Notebook: an antibody Fv against a DUF6894 domain-containing protein

The target is the DUF6894 domain-containing protein from Microvirga.

Target sequence: MPRFYFAIQGLSVTEELGQIDLPNRTAAHDEALKAARAYRAALSRENMDPAHFAVVFDQRHRVVEVISFREV

Starting binder, an antibody Fv with heavy chain (H:) and light chain (L:), each numbered sequentially along the chain shown: VH: EVQLVESGGGLVQPGGSLRLSCAASGYDIGDQYLHWVRQAPGKGLEWVGMILAALDVIRFNPNFKDRFTISADTSKNTAYLQMNSLRAEDTAVYYCATLSIPKQALDYWGQGTLVTVSS VL: DIQMTQSPSSLSASVGDRVTITCKSSQSIKTLYRKRDALAWYQQKPGKAPKLLIYWASSLESGVPSRFSGSGSGTDFTLTISSLQPEDFATYYCQQSRLDPYTFGQGTKVEIK

Modelled complex:
């Protein structure tokens, strides 16, 4: 099963979110949406700027999915 | 295997400009968090900024953002650091390095290129 | 900015000695969601680029000898070399990657006694 790497990209931050073996990009996109929602909730609890993206990399470290927090 | 090679350093007068290059091999530089870090002679390390070209994301140490710009040309697999209005305190070895997402750390470094700003 | 303060600035040691270097951050460097310490240790020899030793405060980089270890959490971190070897004479830097600007400690030079 291919491995995907997840990160948050903000205005002044990059945060590693983990890596997960998932069957395909559609599954990786769904996981990125869940991570983005959870991270956005954490930002709200800390009264921090919500202008962030969830970024998914494949096992060759290519960007394959990008989710703006505006779309969550 | 990942390799990063900096070039473009040299001697420049105060107020001058230089463009440094970071040529990558082993992966696509556009998909990497590419960072610039400098080290003045006999001094410590100072973060300059970063680019993730696939997303047009550029972040700077505030000390440099008005004088330095970072760009990439993915067709040449090369990142650039444009330095303007150079000062003597900009004298340093300039490194490019990649951030490993799983490690949250700079795992691959080039060998550096020396910039000397002197009258 | 998050300031990183290393101690000591330099030390002299013999082969076989246990060496301890400390690094303190001016604020917590735990990441927002994962609550992990975004702290790395680098080794640098004269004329060479820094080399990653430790990431996430305590995880050993591939190919780095097991005599190197990292510990600490929050704001207080330690690099330990359990039995110093001739190739370990170098300068060591801690670095935080929690927030821009990424910042390094001032370095600790380890010299042969």
């Amino acid at each position: 099963m291919p491995r995907f790497y997840f990160a948050i990209q903000g205005l002044s931050v990059t945060e590693e979110l983990g890596q997960i073996d998932l069957p395909n990009r559609t599954a990786a996109h769904d996981e990125a949406l869940k991570a983005a929602r959870a991270y956005r909730a954490a930002l709200s609890r800390e009264n921090m700027d919500p202008a962030h993206f969830a970024v998914v990399f494949d096992q060759r470290h290519r960007v394959v999915e990008v989710i703006s927090f505006r779309e969550v | 295997e990942v390799q990063l090679v900096e070039s473009g350093g040299g001697l420049v007068q105060p107020g001058g400009s230089l463009r440094l290059s970071c040529a990558a091999s082993g992966y696509d530089i556009g998909d990497q968090y590419l960072h610039w870090v400098r080290q003045a002679p006999g001094k410590g390390l100072e973060w300059v900024g970063m680019i993730l070209a696939a997303l047009d994301v550029i972040r700077f140490n505030p000390n440099f953002k008005d004088r330095f710009t970072i760009s990439a040309d993915t067709s040449k697999n090369t990142a650039y650091l444009q330095m303007n209005s150079l000062r003597a305190e900009d004298t340093a070895v300039y490194y490019c390095a990649t951030l490993s997402i799983p490690k949250q750390a700079l795992d691959y470094w080039g060998q550096g290129t020396l910039v000397t700003v002197s009258s | 900015d998050i300031q990183m303060t290393q101690s000591p600035s330099s030390l002299s040691a013999s082969v076989g000695d246990r060496v301890t270097i400390t690094c303190k951050s001016s604020q917590s460097i735990k990441t927002l969601y994962r609550k992990r310490d975004a702290l790395a240790w680098y080794q640098q020899k004269p004329g060479k680029a820094p080399k990653l030793l430790i990431y996430w405060a305590s995880s050993l980089e591939s190919g780095v000898p097991s005599r190197f270890s990292g510990s600490g959490s929050g704001t207080d971190f330690t690099l330990t070399i359990s039995s110093l070897q001739p190739e370990d004479f170098a300068t060591y830097y801690c670095q935080q990657s929690r927030l821009d600007p990424y910042t390094f400690g001032q370095g600790t030079k380890v010299e042969i006694k």

Every structure and every binding outcome below is computed, not measured, and any of them could be wrong.

1. Entry note: the H: glutamine 32 to arginine variant is predicted to bind the target about as tightly as the running best, which stays as it is. Residue 32 sits in CDR-H1. Gln32 uses its side chain to hydrogen-bond the backbone of the target's His61; Arg32 packs against His61 instead. Nearby, H: Arg59 gains a hydrogen bond to the target's Gln9, while H: Asp31 loses its hydrogen bond and packing at Val63. A plausible reading is that arginine, also long and polar, trades one contact with His61 for another at little net cost.

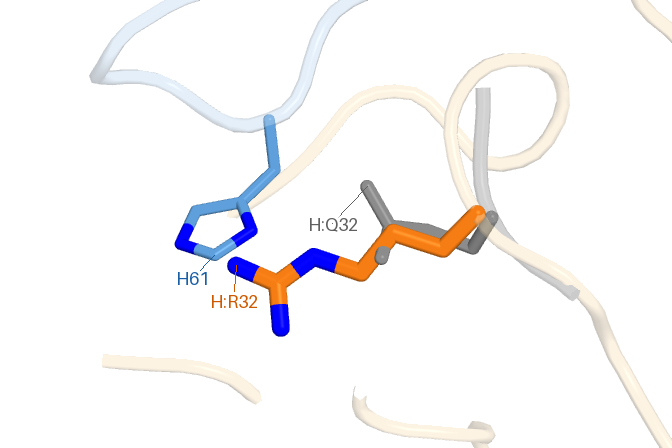
Close-up of H: glutamine 32 to arginine beside the target's His61, with the old side chain gray, the new one orange and the target blue. Each close-up shows one of several predicted models, with close polar atoms joined by dashes; the text counts only contacts that most of the models share.

2. The predicted verdict on H: arginine 59 to serine (CDR-H2) with H: proline 102 to asparagine (CDR-H3) is reduced binding, and the running best stays. Arg59 packs along the target's Leu11, Ser12 and Val13, and its side chain hydrogen-bonds Thr14 and the backbone of Val13. Ser59 has only a glancing touch on Leu11 left. Asn102 still packs on Tyr5, as Pro102 does. Serine is probably too short to replace arginine's reach, though the pair does not isolate either edit.

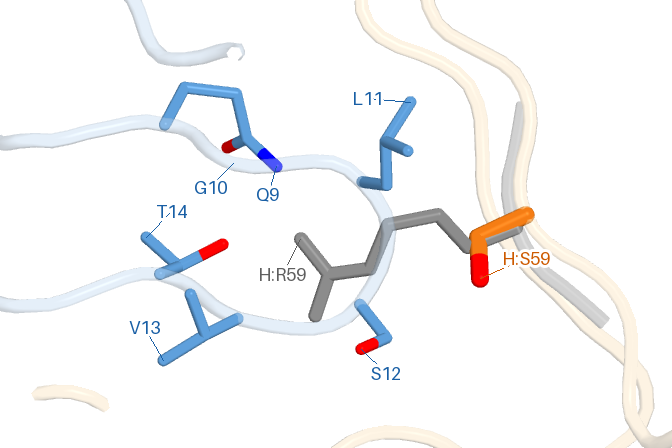
Close-up of H: arginine 59 to serine, with the target's Gln9 through Thr14.

3. The paired edit H: proline 102 to phenylalanine (CDR-H3) and L: leucine 32 to lysine (CDR-L1) compromises predicted affinity for the target, so the running best is kept. Phe102 holds the packing on the target's Tyr5 and adds His61. Leu32 packs on Tyr39, Ala42, Leu43 and Met48; Lys32 keeps only Met48 of these, but gains a salt bridge with Asp49 and a hydrogen bond to the backbone of Asn47. Its own backbone still hydrogen-bonds Glu15. H: Leu99 also loses its packing on Thr14. Phenylalanine's extra bulk may disturb its neighbors, but this candidate cannot separate the two edits.

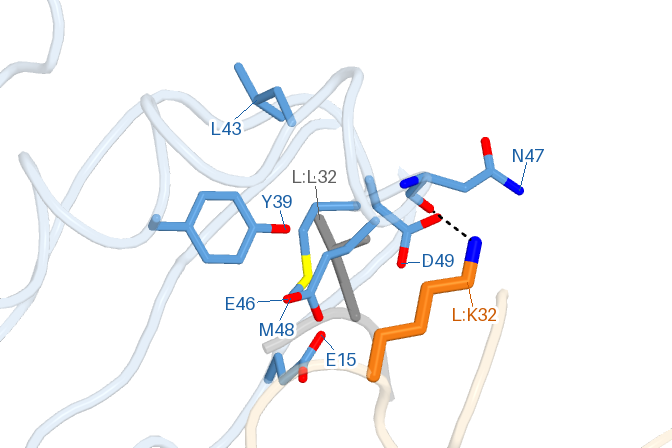
Close-up of L: leucine 32 to lysine, with the target's Glu15, Tyr39, Leu43 and Glu46 through Asp49.

4. As a result of L: threonine 31 to lysine, in CDR-L1, predicted affinity decreases sharply, and the running best stands. Thr31 is a small side chain packed on the target's Glu15. A lysine beside a glutamate might look attractive on charge alone, yet the model does not settle on a trustworthy arrangement for this candidate. There are therefore no new contacts to interpret, and the size of the drop stays unexplained.

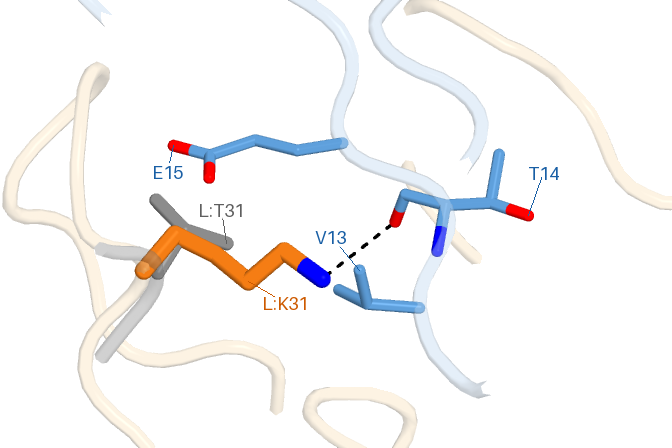
Close-up of L: threonine 31 to lysine, with the target's Val13, Thr14 and Glu15.

5. Predicted binding with L: arginine 34 to tyrosine, also in CDR-L1, worsens by a large margin; the running best is unchanged. Arg34 forms a salt bridge with the target's Glu16, hydrogen-bonds the backbone of Leu17 through its side chain, and hydrogen-bonds Glu15 through its own backbone. Tyr34 keeps the packing and the side-chain hydrogen bond at Leu17 but loses the links to both glutamates. The likeliest reason is charge: tyrosine is neutral and cannot pair with Glu16.

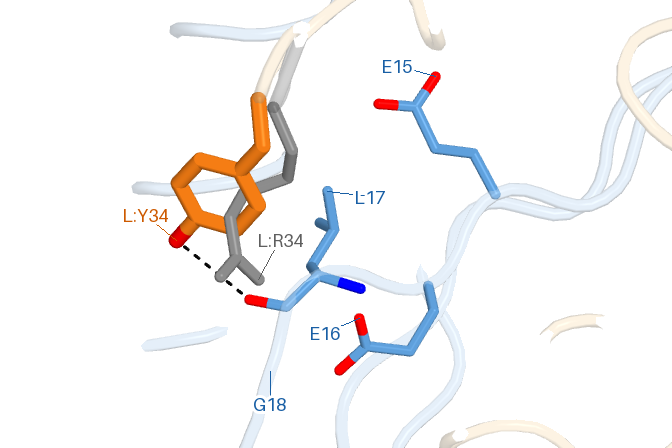
Close-up of L: arginine 34 to tyrosine, with the target's Glu15, Glu16, Leu17 and Gly18.

6. Scoring of H: aspartate 31 to leucine (CDR-H1) together with L: threonine 31 to lysine (CDR-L1) places it below the running best, by prediction, and nothing is carried forward. Leu31 still packs on the target's Arg62 and Val63, but the hydrogen bond to Val63 now comes from its backbone rather than its side chain. Lys31 packs on Glu15 and gains a hydrogen bond to the backbone of Thr14. H: Tyr33 and H: Leu99 both lose packing on Thr14. The lysine is costly alone in candidate 4, so it may account for much of this loss, but the leucine's share is unknown.

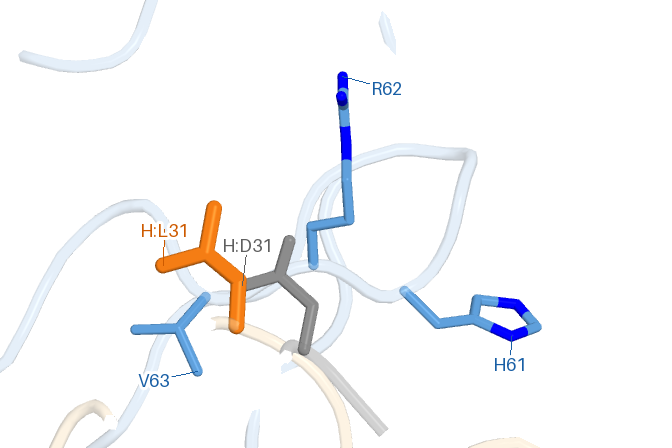
Close-up of H: aspartate 31 to leucine, with the target's His61, Arg62 and Val63.

7. Entry note: the L: leucine 32 to lysine variant, now without a partner, is predicted to bind about as tightly as the running best, which remains in place. Lys32 keeps its backbone hydrogen bond to the target's Glu15 and its packing on Leu43 and Met48, while the contacts with Tyr39 and Ala42 go. The carbon chain of lysine can plausibly cover part of the greasy surface that leucine covers. Set beside candidate 3, this shifts suspicion toward phenylalanine at H: 102, or toward the combination.

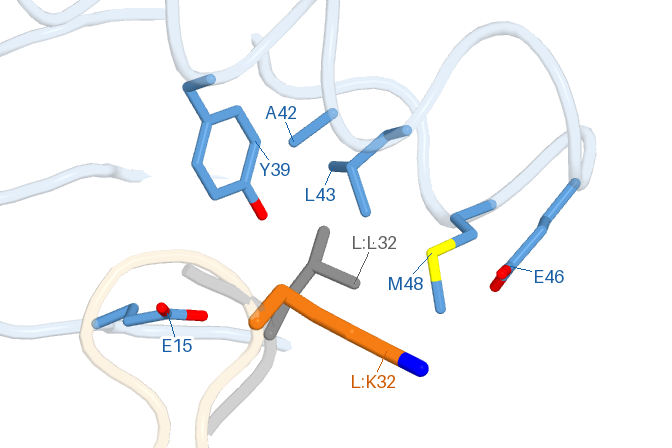
Close-up of L: leucine 32 to lysine, with the target's Glu15, Tyr39, Ala42, Leu43, Glu46 and Met48.

8. The predicted verdict on H: arginine 59 to lysine (CDR-H2) with L: aspartate 100 to serine (CDR-L3) is reduced binding; the running best stays. Lys59 keeps the positive charge but holds only the target's Leu11, by packing and by a hydrogen bond to its backbone. The contacts Arg59 makes with Ser12, Val13 and Thr14 are gone. Ser100 keeps the backbone pairing and packing at Ser12 and adds a side-chain hydrogen bond there. Arginine can form more hydrogen bonds at once than lysine, which may explain the loss, although the edits are not separated.

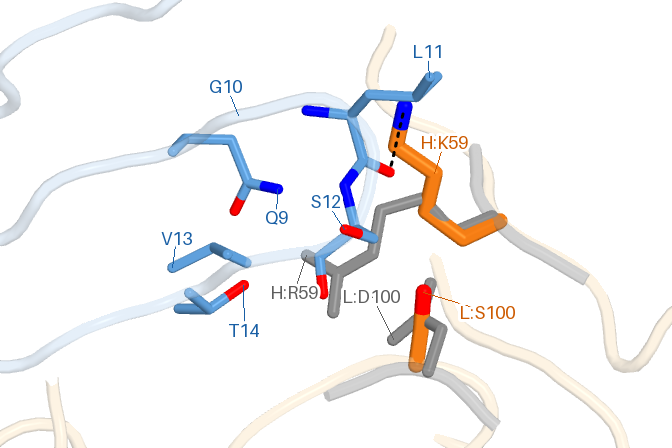
Close-up of H: arginine 59 to lysine and L: aspartate 100 to serine, with the target's Gln9 through Thr14.

9. The L: threonine 31 to asparagine mutation severely compromises predicted affinity for the target, and the running best is retained. Asn31 is neutral and packs on the target's Glu15 just as Thr31 does. The recorded losses lie elsewhere: L: Leu32 no longer packs on Leu43 or Met48, and H: Asp31 drops its hydrogen bond to the backbone of Val63. These may contribute, but the contacts at position 31 itself do not explain so large a drop.

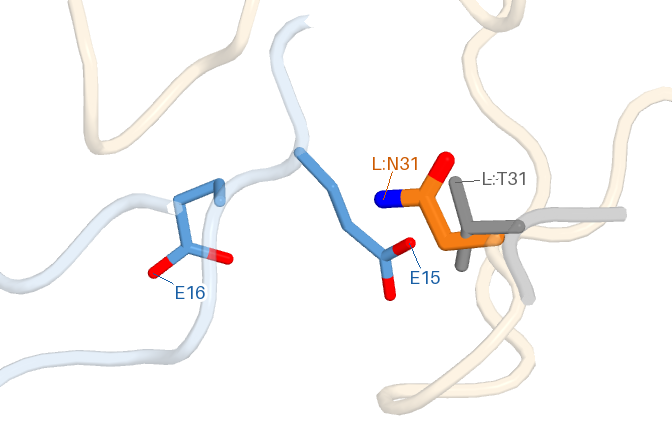
Close-up of L: threonine 31 to asparagine, with the target's Glu15 and Glu16.

10. As a result of L: tyrosine 33 to tryptophan (CDR-L1) and L: leucine 99 to tryptophan (CDR-L3), predicted affinity decreases sharply; neither edit is kept. Trp33 reproduces the contacts of Tyr33: packing on the target's Leu17, Ala38 and Tyr39, and a backbone hydrogen bond to Glu15. Trp99 does less well, swapping Leu99's packing on Val13 for a slight brush against Ser12. Tryptophan's bulk may be hard to fit at one or both positions, but the pair cannot say which.

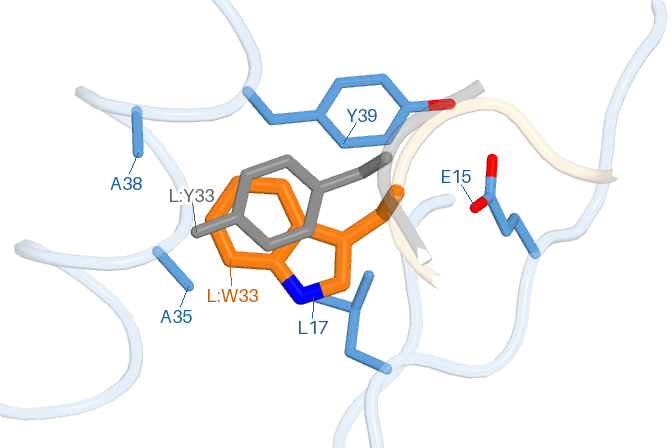
Close-up of L: tyrosine 33 to tryptophan, with the target's Glu15, Leu17, Ala35, Ala38 and Tyr39.

11. Predicted binding with H: isoleucine 29 to valine (CDR-H1) and H: serine 100 to asparagine (CDR-H3) improves, and this candidate becomes the running best. Neither Ile29 nor Ser100 holds a steady contact with the target, and neither do Val29 and Asn100. Valine is a slightly smaller greasy side chain; asparagine is a larger polar one. The contacts offer no explanation for the gain, and the two edits share whatever credit there is.

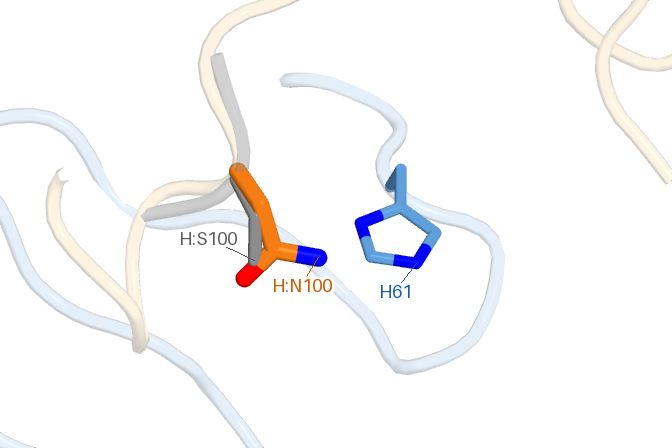
Close-up of H: serine 100 to asparagine, with the target's His61.

12. Scoring of H: tyrosine 33 to serine (CDR-H1) with H: isoleucine 101 to valine (CDR-H3) places it below the running best, by prediction, so candidate 11 stays in front. Tyr33 packs on the target's Gln9, Thr14 and Phe57 and hydrogen-bonds Gln9. Ser33 instead hydrogen-bonds Glu16, through both backbone and side chain. Val101 packs on Glu16, Leu17 and Gly18, where Ile101 packs on Ala7, Glu16 and Phe57. The whole binder settles differently on the target. Losing the tyrosine's large aromatic ring probably matters, though the valine may contribute.

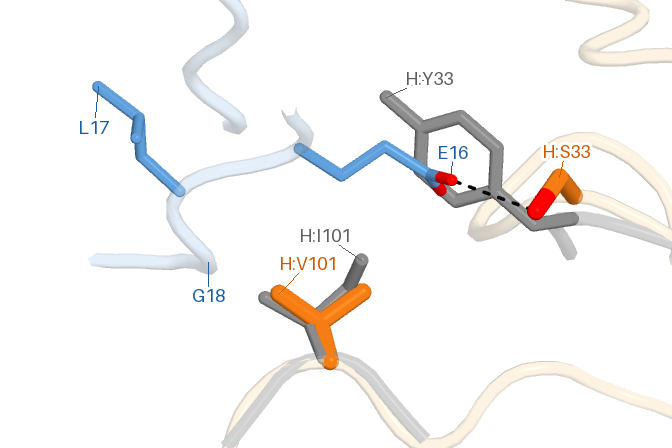
Close-up of H: tyrosine 33 to serine and H: isoleucine 101 to valine, with the old binder laid onto the new pose and the target's Glu16, Leu17 and Gly18.

13. Entry note: the variant with H: asparagine 100 to tyrosine (CDR-H3) and L: tyrosine 33 to phenylalanine (CDR-L1) is predicted to bind about as tightly as the running best, which is unchanged. Tyr100 reaches the target's His61, which Asn100 does not. Phe33 keeps the packing on Leu17, Ala38 and Tyr39 and the backbone hydrogen bond to Glu15. Phenylalanine is tyrosine without the hydroxyl, so that group seems dispensable at L: 33, unless one edit masks the other.

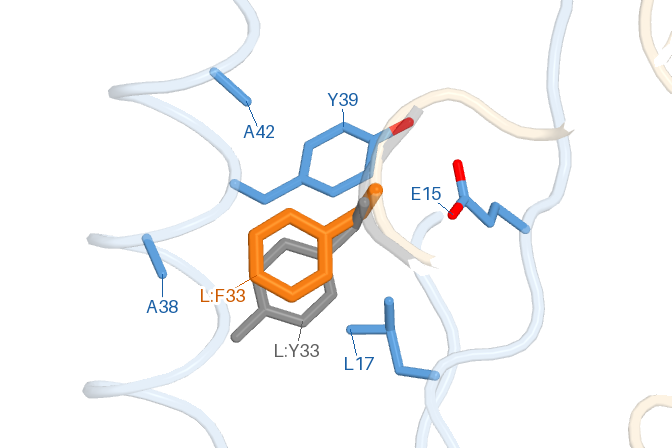
Close-up of L: tyrosine 33 to phenylalanine, with the target's Glu15, Leu17, Ala38, Tyr39 and Ala42.

14. The predicted verdict on H: alanine 54 to lysine, in CDR-H2, is improved binding, and the edit is carried forward in a new running best. Ala54 packs on the target's Val63 with a very small side chain. Lys54 keeps that packing and adds a hydrogen bond to the backbone of Val63. H: Pro102 also gains packing on His61. The single edit isolates the effect: a longer side chain with a polar end probably gets more from this strand edge than alanine can.

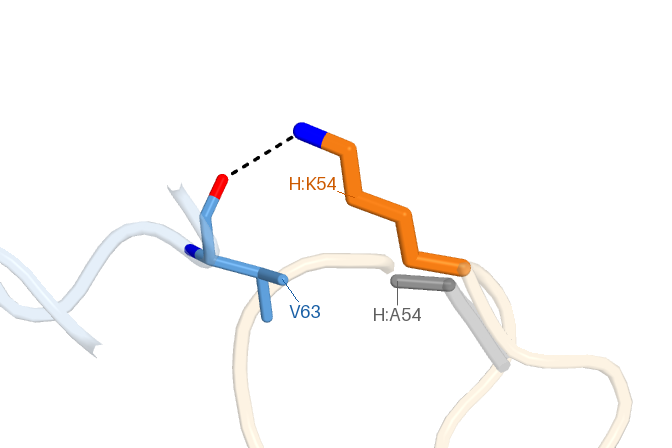
Close-up of H: alanine 54 to lysine, with the target's Val63.

15. The paired edit H: glutamine 32 to arginine (CDR-H1) and L: aspartate 100 to leucine (CDR-L3) boosts predicted affinity for the target and becomes the running best. Arg32 packs on the target's His61, as Gln32 does in the previous best. Leu100 keeps Asp100's packing and backbone pairing at Ser12. H: Arg59 rearranges, hydrogen-bonding His52 and the backbones of Gly10 and Leu11 while giving up Gln9 and its packing on Ser12 and Val13. That new network may help, but the credit belongs to the pair; the arginine alone is neutral in candidate 1, on an earlier background.

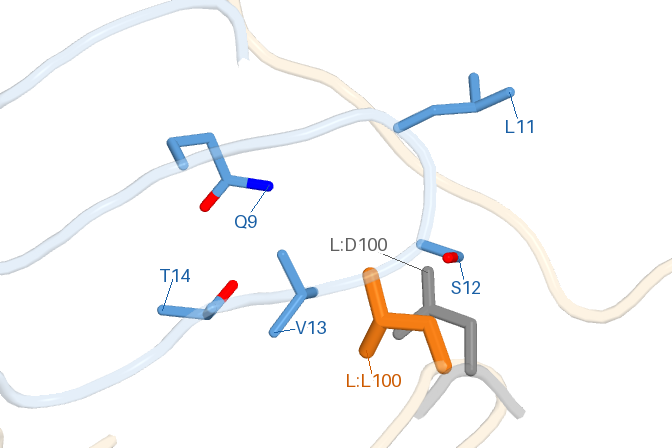
Close-up of L: aspartate 100 to leucine, with the target's Gln9 and Leu11 through Thr14.

16. As a result of H: tyrosine 33 to glycine, in CDR-H1, predicted affinity decreases sharply, and the running best holds its place. Tyr33 packs on the target's Gln9 and Thr14 and hydrogen-bonds Gln9. Gly33 has no side chain and keeps no steady contact. H: Leu52 and H: Leu55 move onto Gln9, but H: Val57 loses its packing on Gln9 and Phe53. The simplest inference is that nothing nearby replaces the missing aromatic ring, which agrees with the serine result in candidate 12.

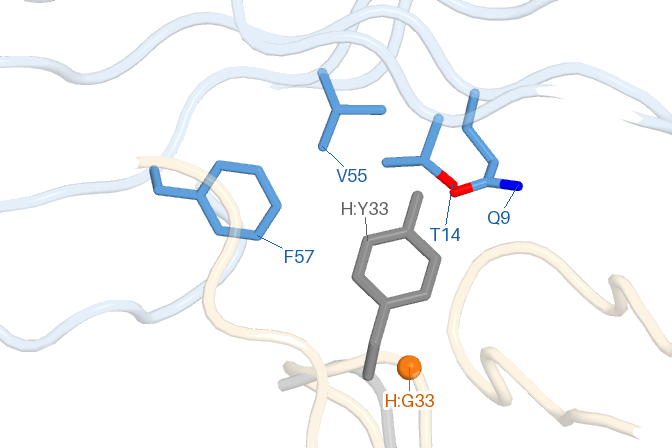
Close-up of H: tyrosine 33 to glycine, with the target's Gln9, Thr14, Val55 and Phe57.

17. Predicted binding with H: aspartate 31 to isoleucine (CDR-H1) and L: leucine 100 to valine (CDR-L3) worsens, and the running best stays. Ile31 still packs on the target's Arg62, with its backbone taking over the hydrogen bond to Val63. Val100 keeps both of Leu100's contacts with Ser12. Elsewhere, L: Arg98 loses a salt bridge with Glu15. Removing a negative charge beside Arg62 may be unfavorable, even though H: Asp28 now forms a salt bridge there. The two edits remain unseparated.

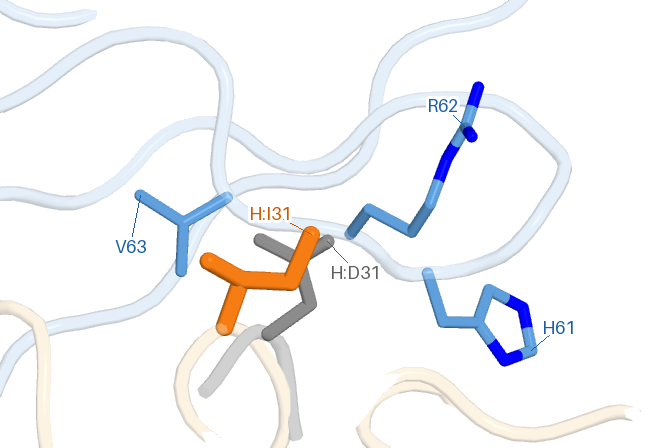
Close-up of H: aspartate 31 to isoleucine, with the target's His61, Arg62 and Val63.

18. Scoring of L: tyrosine 33 to arginine (CDR-L1) with L: tyrosine 102 to arginine (CDR-L3) places it below the running best, by prediction, and neither edit is kept. Arg33 still packs on the target's Leu17 and Tyr39 and keeps the backbone hydrogen bond to Glu15. Tyr102 only grazes Thr14, and Arg102 touches nothing steadily. L: Arg36 gains a salt bridge with Glu16, but L: Arg98 loses its own with Glu15. Arginine lacks an aromatic ring, which may count against it at position 33, though the pair leaves this open.

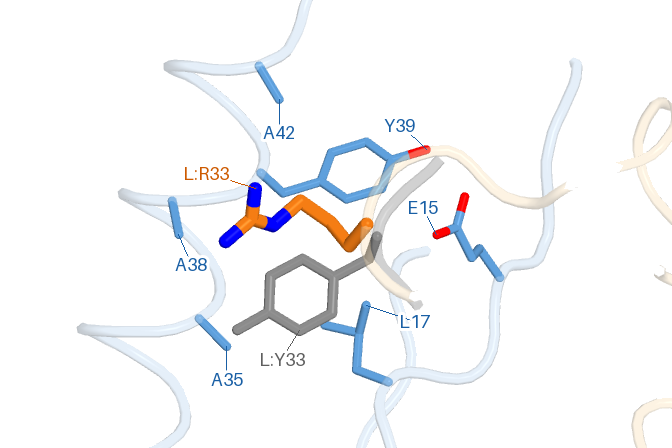
Close-up of L: tyrosine 33 to arginine, with the target's Glu15, Leu17, Ala35, Ala38, Tyr39 and Ala42.

The overall best is candidate 15, predicted to bind far better than the starting binder. It carries H: isoleucine 29 to valine, glutamine 32 to arginine, alanine 54 to lysine and serine 100 to asparagine, with L: aspartate 100 to leucine.

Final binder: VH: EVQLVESGGGLVQPGGSLRLSCAASGYDVGDRYLHWVRQAPGKGLEWVGMILAKLDVIRFNPNFKDRFTISADTSKNTAYLQMNSLRAEDTAVYYCATLNIPKQALDYWGQGTLVTVSS VL: DIQMTQSPSSLSASVGDRVTITCKSSQSIKTLYRKRDALAWYQQKPGKAPKLLIYWASSLESGVPSRFSGSGSGTDFTLTISSLQPEDFATYYCQQSRLLPYTFGQGTKVEIK

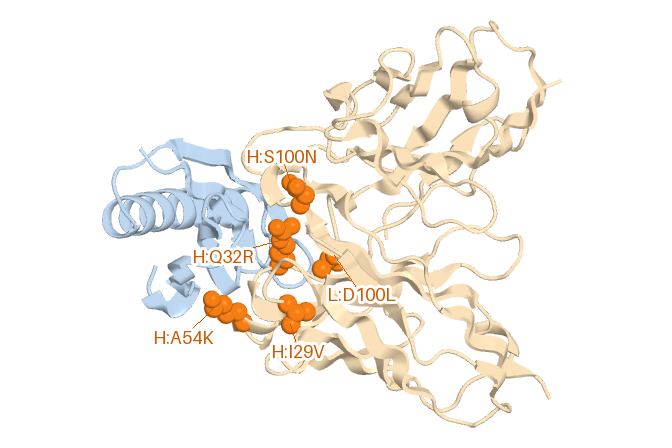
The whole final complex, with the target pale blue, the binder pale orange and the side chains that differ from the start shown as orange spheres.

What this target wants from a binder, as far as the predictions go, is a few well-matched side chains kept in place. On the heavy chain, position 33 favors a large aromatic residue against the target's Gln9 and Thr14: glycine alone is very costly, and serine appears in a losing pair. Position 59 favors arginine, whose hydrogen bonds along the Gly10 to Thr14 stretch are only partly matched by lysine and almost wholly lost with serine, though both were tried in pairs. Position 54 favors lysine, which reaches the backbone of Val63. Position 32 accepts glutamine or arginine near His61. Aspartate is the safer choice at 31, since leucine and isoleucine both sit in losing pairs.

On the light chain, position 34 favors arginine to pair with Glu16. Position 31 favors the small threonine: lysine and asparagine are each very costly alone, for reasons the contacts do not show. Position 33 seems to want an aromatic ring of moderate size, with phenylalanine tolerated in a pair and tryptophan and arginine found in losing ones. Position 32 accepts leucine or lysine. Leucine at 100 belongs to a winning pair, while serine and valine there belong to losing ones, so its own value is unproven.

The predictions advise against shortening the residues that reach the target, removing the charge that meets Glu16, or adding bulk at light-chain 31. They also urge caution with phenylalanine at heavy-chain 102. The gain from valine 29 and asparagine 100 is a reminder that a useful edit need not touch the target, and that contacts alone do not explain every result.